The target is the transcriptional regulatory protein LiaR from Burkholderiales, and the sequence shown may be only one domain of it: MLKVYLVEDDPLVAQHVLDTLNEAPGIRCVGHANRLGIARIDLPQCRPDVLLSDLGLPDGDGTELIGELSHAPAIDGVWHPHILVFSVFGDEARVIQAIEAGADGYFLKGCTSEELVRAVEQAARGESPISPAIARHLLKRFREDGFSDTSFRDSGFSEFGGGGGDTGMMDLDEPSRRDHEVSAREHEVLRLVAQGYVSEEIAERLLTTPSAVATAVRNVYRKLQLGQRARATVQAQSRPGWA
The starting binder is a nanobody, a single antibody domain that reaches its target mainly through three loops, CDR1, CDR2 and CDR3: QVQLVESGGGSVQAGGSLRLSCAASGNILSIYTMGWFRQAPGKEREGVAALFTNIDRAYYADSVKGRFTVSLDNAKNTVYLQMNSLKPEDTALYYCAAGRTFSVALRYVLDPYDYWGQGTQVTVSA

Residues are numbered sequentially along each chain as shown, not by an antibody scheme. The site on LiaR combines two helical faces with the stretch between them. One helix offers Pro11, Gln15, Leu18 and Asn22; the other offers Ile38, Ile41, Asp42, Gln45 and Cys46. Between them run Arg28 and Cys29, in a strand, and the loop from Val30 to Arg35. The site is therefore largely nonpolar, with a negative charge at Asp42 and positive charges at Arg28 and Arg35.

In the starting model, the binder's CDR3 does most of the work. Its Phe102 lies against Val30, Gly31 and His32, its Leu106 against Ile41 and Asp42, and its Asp114 forms a salt bridge with Arg35. In CDR1, Ser30 and Tyr32 reach the first helix.

Nothing here was measured in a laboratory: the structures and the binding effects are all computational predictions. Each mutant is compared with the reference, the best design so far, and replaces it only if it is predicted to bind better.

Imagine a mutant that differs from the reference only by tyrosine 32 to serine, in CDR1, and isoleucine 55 to leucine, in CDR2. How would its affinity for LiaR compare?

Much lower than the reference, according to the prediction, so the starting design remains the reference. There, the binder's Tyr32 hydrogen-bonds through its side chain to the backbone of the target's Gln15 and rests against Leu18 and His32. Ile55 only grazes Asn22. The mutant has no reliable modelled pose, so its new contacts are unknown. Serine is too small to cover the surface tyrosine does, but with both residues changed, the loss cannot be assigned to either.

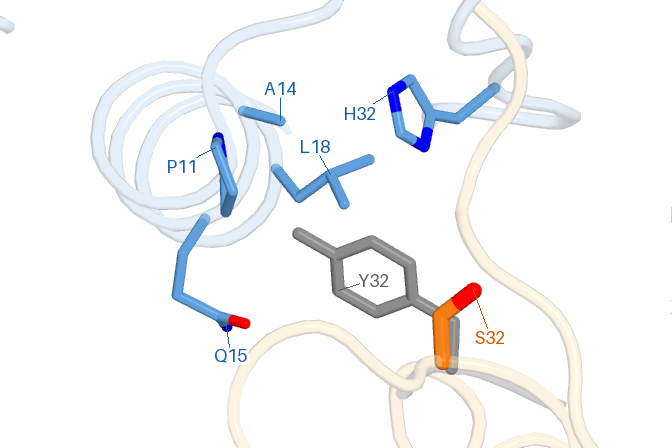
Close-up of tyrosine 32 to serine, laid onto the earlier design's pose, with the target's Pro11, Ala14, Gln15, Leu18 and His32; the old side chain is gray, the new one orange and the target's residues blue. The close-ups each come from a single predicted structure, whose polar contacts are dashed; the discussion ignores those that don't recur across predictions.

With respect to LiaR, does the mutant with alanine 105 to proline and leucine 106 to isoleucine, both in CDR3, bind more tightly than the reference?

No; binding is predicted to be far weaker, and the reference is unchanged. In it, Ala105 sits against the target's Gln45, and Leu106 against Ile41 and Asp42. No dependable pose exists for the mutant. Proline restricts the backbone, which may keep CDR3 from its earlier shape, but the neighboring mutation could also be responsible.

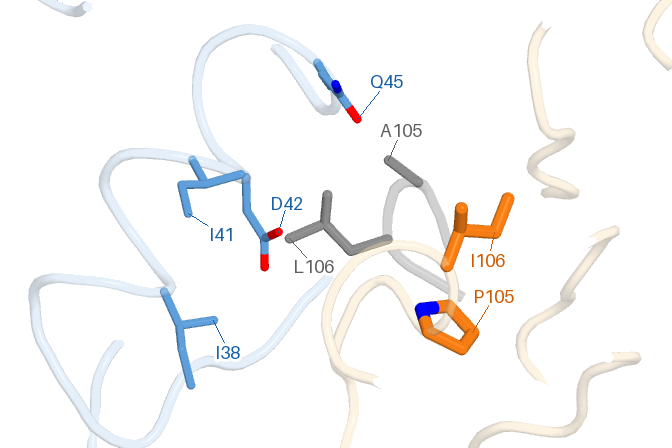
Close-up of leucine 106 to isoleucine and alanine 105 to proline, with the target's Ile38, Ile41, Asp42 and Gln45.

Would isoleucine 55 to glycine, in CDR2, hurt the binder's grip on the target?

Yes, it is predicted to weaken binding, clearly though not drastically, and the reference stays. This is a single mutation, so the effect belongs to position 55. Yet Ile55 makes only a glancing contact with the target's Asn22, and the mutant's pose is too uncertain to read. The contacts explain little; the extra flexibility glycine gives a loop may contribute.

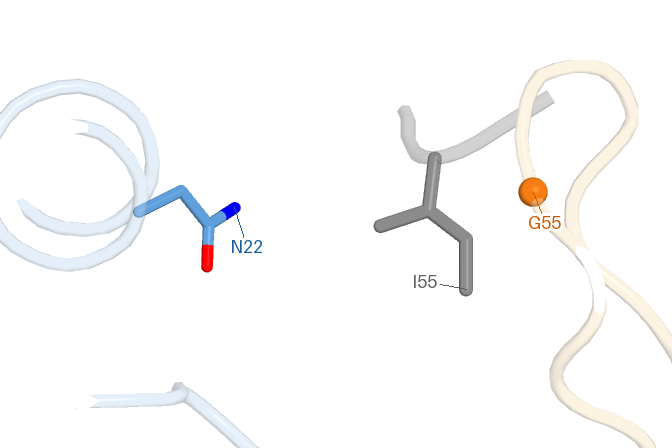
Close-up of isoleucine 55 to glycine, with the target's Asn22.

Imagine a mutant with isoleucine 55 to serine and aspartate 114 to serine, the latter near the end of CDR3. How would its affinity compare?

Lower than the reference, by prediction, and again the reference is kept. Asp114 holds a salt bridge with the target's Arg35, while Ile55 barely reaches Asn22. Serine carries no charge, so it cannot keep that salt bridge, a plausible part of the loss. The change at position 55 may share the blame, and no trustworthy pose is available to settle it.

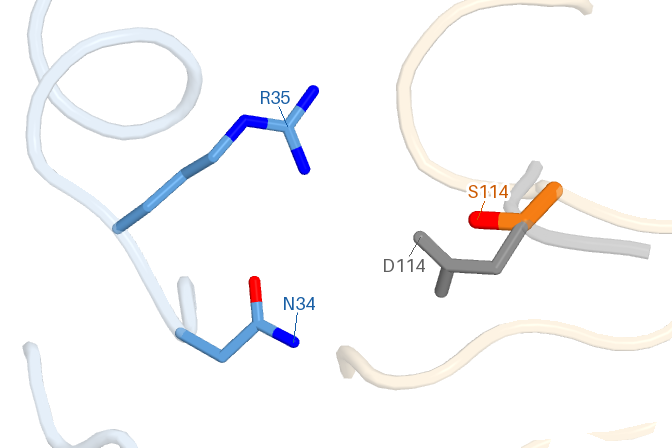
Close-up of aspartate 114 to serine, with the target's Asn34 and Arg35.

Does the mutant with leucine 29 to isoleucine, in CDR1, bind LiaR more tightly than the reference?

Yes, it is predicted to bind more tightly, and it becomes the new reference. The local change is small: Leu29 lightly touches the target's Leu12, and Ile29 lightly touches Leu12 and Gln15. Elsewhere, the binder's Asp111 now forms a salt bridge with Arg35. Why a mutation in CDR1 should accompany that gain in CDR3 is not clear from the contacts.

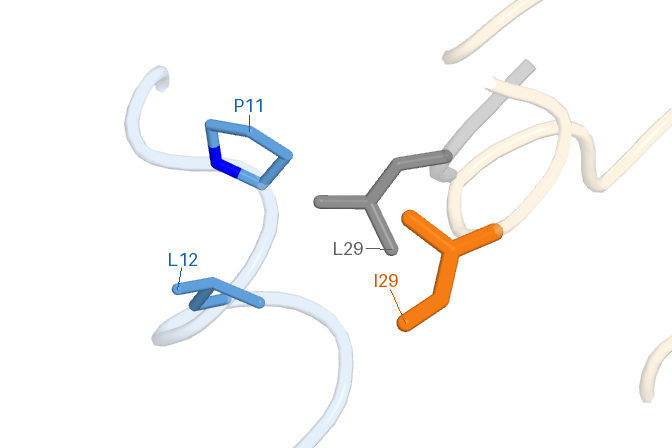
Close-up of leucine 29 to isoleucine, with the target's Pro11 and Leu12.

Would tyrosine 32 to asparagine, together with threonine 101 to valine in CDR3, hurt the binder's grip on the target?

Yes, the pair is predicted to weaken it severely, so the reference with Ile29 stands. There, Tyr32 hydrogen-bonds to the backbone of the target's Gln15 and lies against Gln15, Leu18 and His32, while Thr101 rests on Ala33 and Asn34. The mutant yields no pose worth interpreting. Asparagine covers less surface than tyrosine, but the result describes the pair, not either mutation alone.

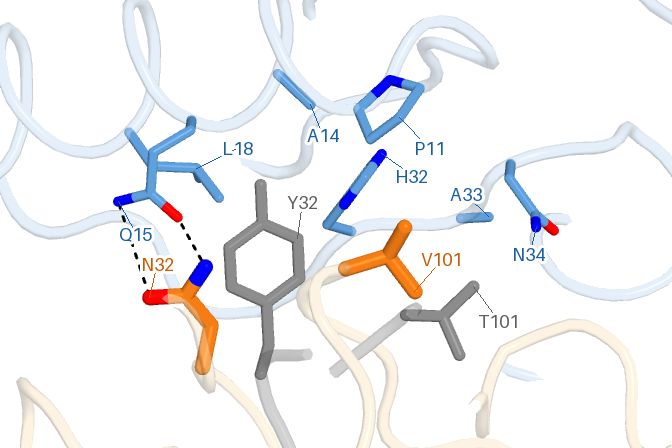
Close-up of tyrosine 32 to asparagine and threonine 101 to valine, with the target's Pro11, Ala14, Gln15, Leu18, His32, Ala33 and Asn34.

Imagine a mutant with threonine 101 to valine and valine 104 to proline, both in CDR3. How would its affinity compare?

Much higher than the reference, by prediction, and this mutant takes over as the reference. Thr101 touches the target's Ala33 and Asn34; Val101 touches those as well as His32 and Ile38. Val104 has no steady contact, whereas Pro104 rests on Cys46. The neighboring Ala105 gains contact with Ile41 and Asp42, including a hydrogen bond from its backbone to Asp42, although Arg100 loses its backbone hydrogen bond to His32. Valine's nonpolar side chain probably suits this patch better than threonine's hydroxyl, but the improvement belongs to the pair.

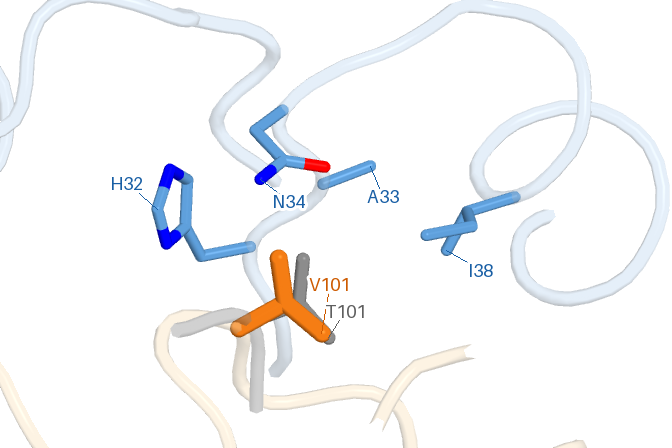
Close-up of threonine 101 to valine, with the target's His32, Ala33, Asn34 and Ile38.

Does the mutant with isoleucine 29 to glutamate and serine 30 to aspartate, both in CDR1, bind more tightly than the reference?

No; binding is predicted to be far weaker, and the reference does not change. Ile29 lies against the target's Gln15, and Ser30 lightly touches Pro11. Neither neighbor carries a charge to pair with the new negative ones, which may be why the mutations are unwelcome. The mutant's pose is not reliable enough to check this, or to separate the two.

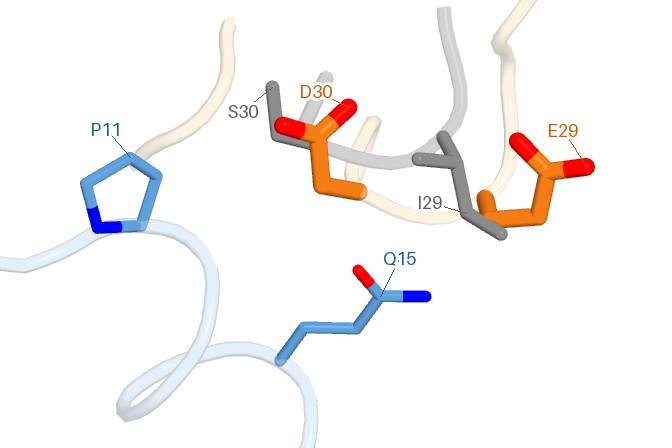
Close-up of serine 30 to aspartate and isoleucine 29 to glutamate, with the target's Pro11 and Gln15.

Would tyrosine 32 to asparagine, combined with asparagine 54 to valine in CDR2, hurt the binder's grip?

No, the pair is predicted to improve it, and this mutant is the new reference. Tyr32 had been resting on the target's Leu18; Asn32 only brushes Gln15, Leu18 and His32. Asn54 barely touched Asn22, but Val54 settles against Leu18. The binder's Phe102 also reaches Leu18, and Arg100 regains its backbone hydrogen bond to His32, while Ile29 loses its contact with Gln15. A nonpolar valine beside a leucine is a sensible match and may offset what tyrosine gave up, though neither mutation was tested alone.

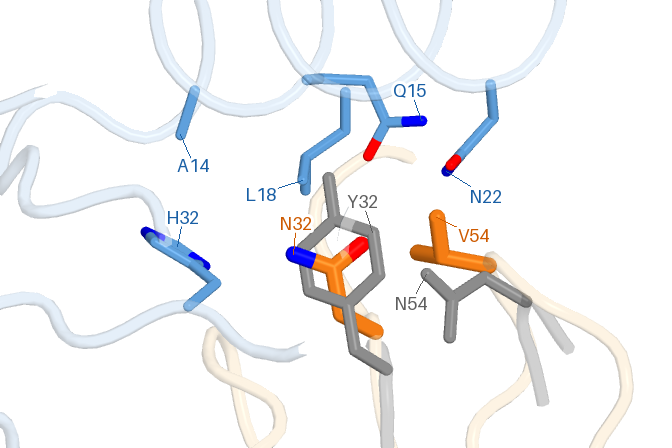
Close-up of tyrosine 32 to asparagine and asparagine 54 to valine, with the target's Ala14, Gln15, Leu18, Asn22 and His32.

Imagine a mutant with valine 101 to isoleucine and serine 103 to threonine, both in CDR3. How would its affinity compare?

Much lower than the reference, the prediction says, so the reference holds. Val101 rests on the target's His32, Ala33 and Asn34, and Ser103 hydrogen-bonds to Asp42. Both replacements keep the general chemistry but are slightly larger, so limited room is one possible explanation. Without a credible pose, it remains a guess, and either mutation could be the costly one.

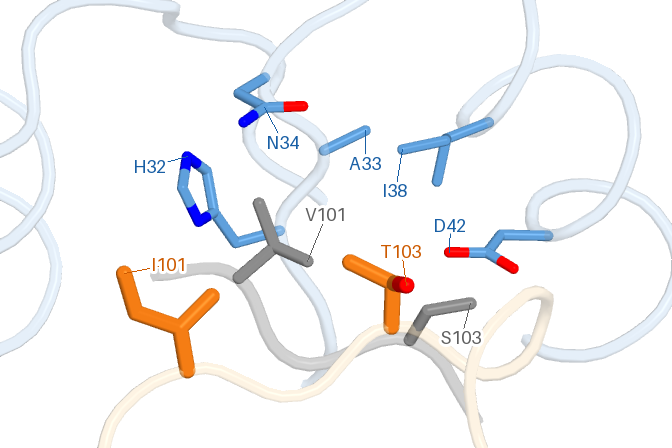
Close-up of valine 101 to isoleucine and serine 103 to threonine, with the target's His32, Ala33, Asn34, Ile38 and Asp42.

Does the mutant with isoleucine 29 to arginine and phenylalanine 102 to leucine bind more tightly than the reference?

No; it is predicted to bind far more weakly, and the reference is retained. This time the pose can be read, and the binder has shifted. Arg29 finds no steady contact. Phe102 had spanned the target's Leu18, Cys29, Val30, Gly31 and His32; Leu102 keeps only Leu18 and His32, along with the backbone hydrogen bonding to His32. Val54 moves off Leu18 toward Arg28 and Val30, Ile55 reaches Val30, Val101 leaves His32, and Arg100 loses its backbone hydrogen bond there. Leucine lacks phenylalanine's broad aromatic ring, which may explain the narrower coverage, but arginine 29 may also contribute.

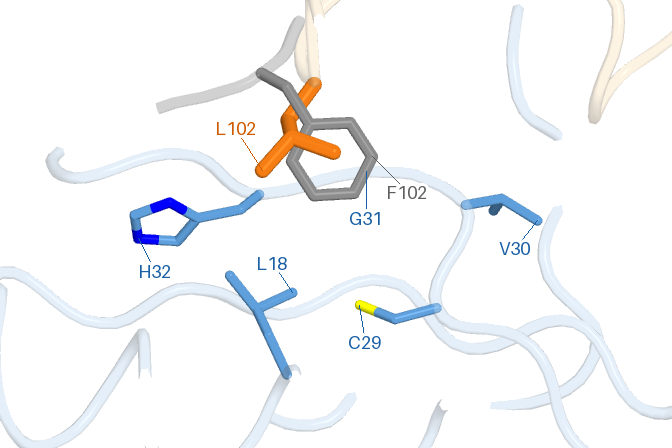
Close-up of phenylalanine 102 to leucine, with the target's Leu18, Cys29, Val30, Gly31 and His32.

Would valine 101 to leucine, with proline 112 to tyrosine, both in CDR3, hurt the binder's grip on LiaR?

Yes, a large loss is predicted, and the reference remains in place. Val101 gives up the target's His32, Ala33 and Asn34, and Leu101 holds nothing steadily. Pro112 only grazed Ile38, and Tyr112 finds no lasting contact either. Arg100's backbone hydrogen bond to His32 and Asp111's salt bridge with Arg35 also disappear. Both new side chains are larger, so crowding may be involved, but the two effects cannot be separated.

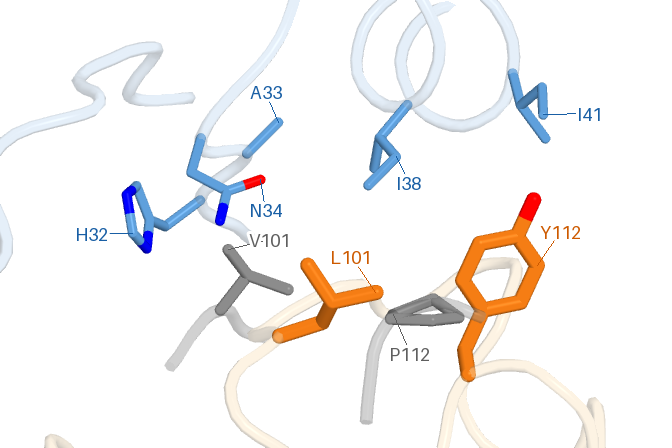
Close-up of valine 101 to leucine and proline 112 to tyrosine, with the target's His32, Ala33, Asn34, Ile38 and Ile41.

Imagine a mutant with arginine 57 to tyrosine, in CDR2, and proline 104 to isoleucine, in CDR3. How would its affinity compare?

Far lower than the reference, as predicted, so the reference is kept. Arg57 sits near the target's Arg28, a like charge, so removing it might have looked helpful. Pro104 rests on Cys46. The contacts do not explain the size of the loss: the mutant has no confident placement, and the pair leaves open which mutation matters.

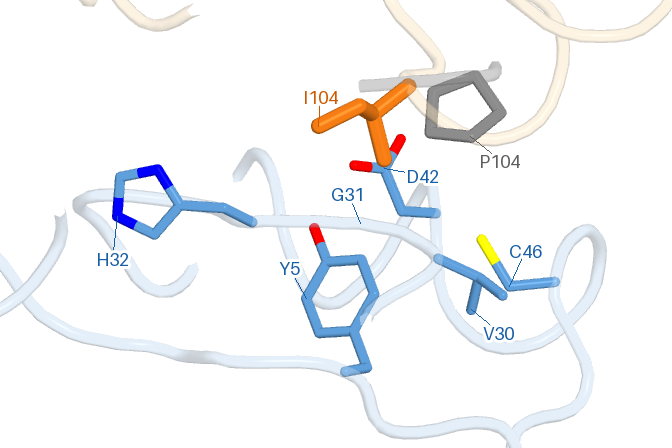
Close-up of proline 104 to isoleucine, with the target's Tyr5, Val30, Gly31, His32, Asp42 and Cys46.

Does the mutant with aspartate 111 to tyrosine, in CDR3, bind more tightly than the reference?

No; binding is predicted to be much weaker, and the reference stands. Asp111 forms a salt bridge with the target's Arg35. Tyrosine has no negative charge to replace it, the likeliest reason for the loss. This mutation was made alone, so the effect belongs to position 111, even though the mutant's own pose is unclear.

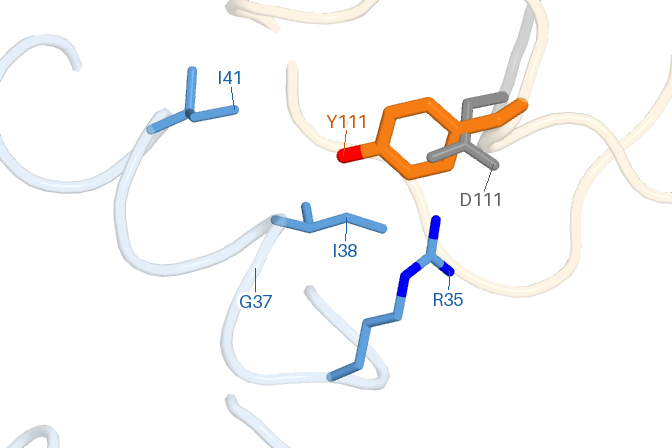
Close-up of aspartate 111 to tyrosine, laid onto the earlier design's pose, with the target's Arg35, Gly37, Ile38 and Ile41.

Which design is best overall? It is the reference that carries isoleucine 29, asparagine 32, valine 54, valine 101 and proline 104, predicted to bind far more tightly than the starting nanobody: QVQLVESGGGSVQAGGSLRLSCAASGNIISINTMGWFRQAPGKEREGVAALFTVIDRAYYADSVKGRFTVSLDNAKNTVYLQMNSLKPEDTALYYCAAGRVFSPALRYVLDPYDYWGQGTQVTVSA

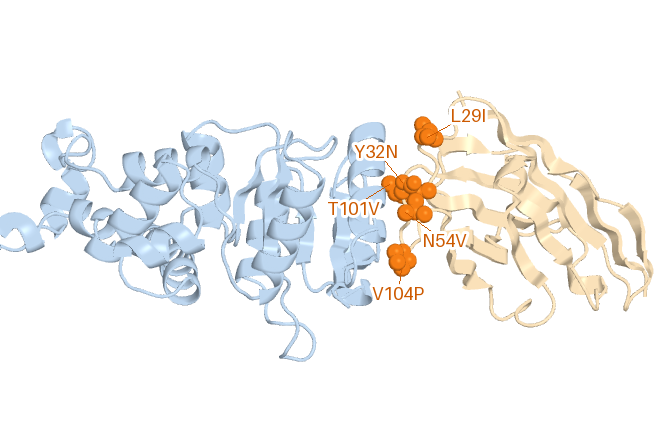
The whole final complex, with the target pale blue, the binder pale orange and the side chains that differ from the start shown as orange spheres.

What, then, does this target want from a binder? The predictions favor a CDR3 that fills the groove between the helices. At position 102, they favor phenylalanine, whose ring spans Leu18 and the Cys29 to His32 stretch. At 101, they favor valine: isoleucine and leucine both came with large losses, though always alongside another mutation. Proline at 104, against Cys46, arrived in a strong pair, and replacing it coincided with a loss. Small alanine 105 and nonpolar leucine 106 suit Ile41 and its surroundings, while serine 103 serves Asp42.

Arg35 calls for a negative charge, most clearly at position 111; aspartate 114 may have helped in the starting design. In CDR2, valine 54 suits Leu18, and isoleucine 55 is better kept than cut to glycine, despite its slight contact. In CDR1, isoleucine is favored at 29, and charged residues there are best avoided, with the caution that they were tested only in pairs. Position 32 depends on its surroundings: asparagine appeared in both a losing and a winning pair.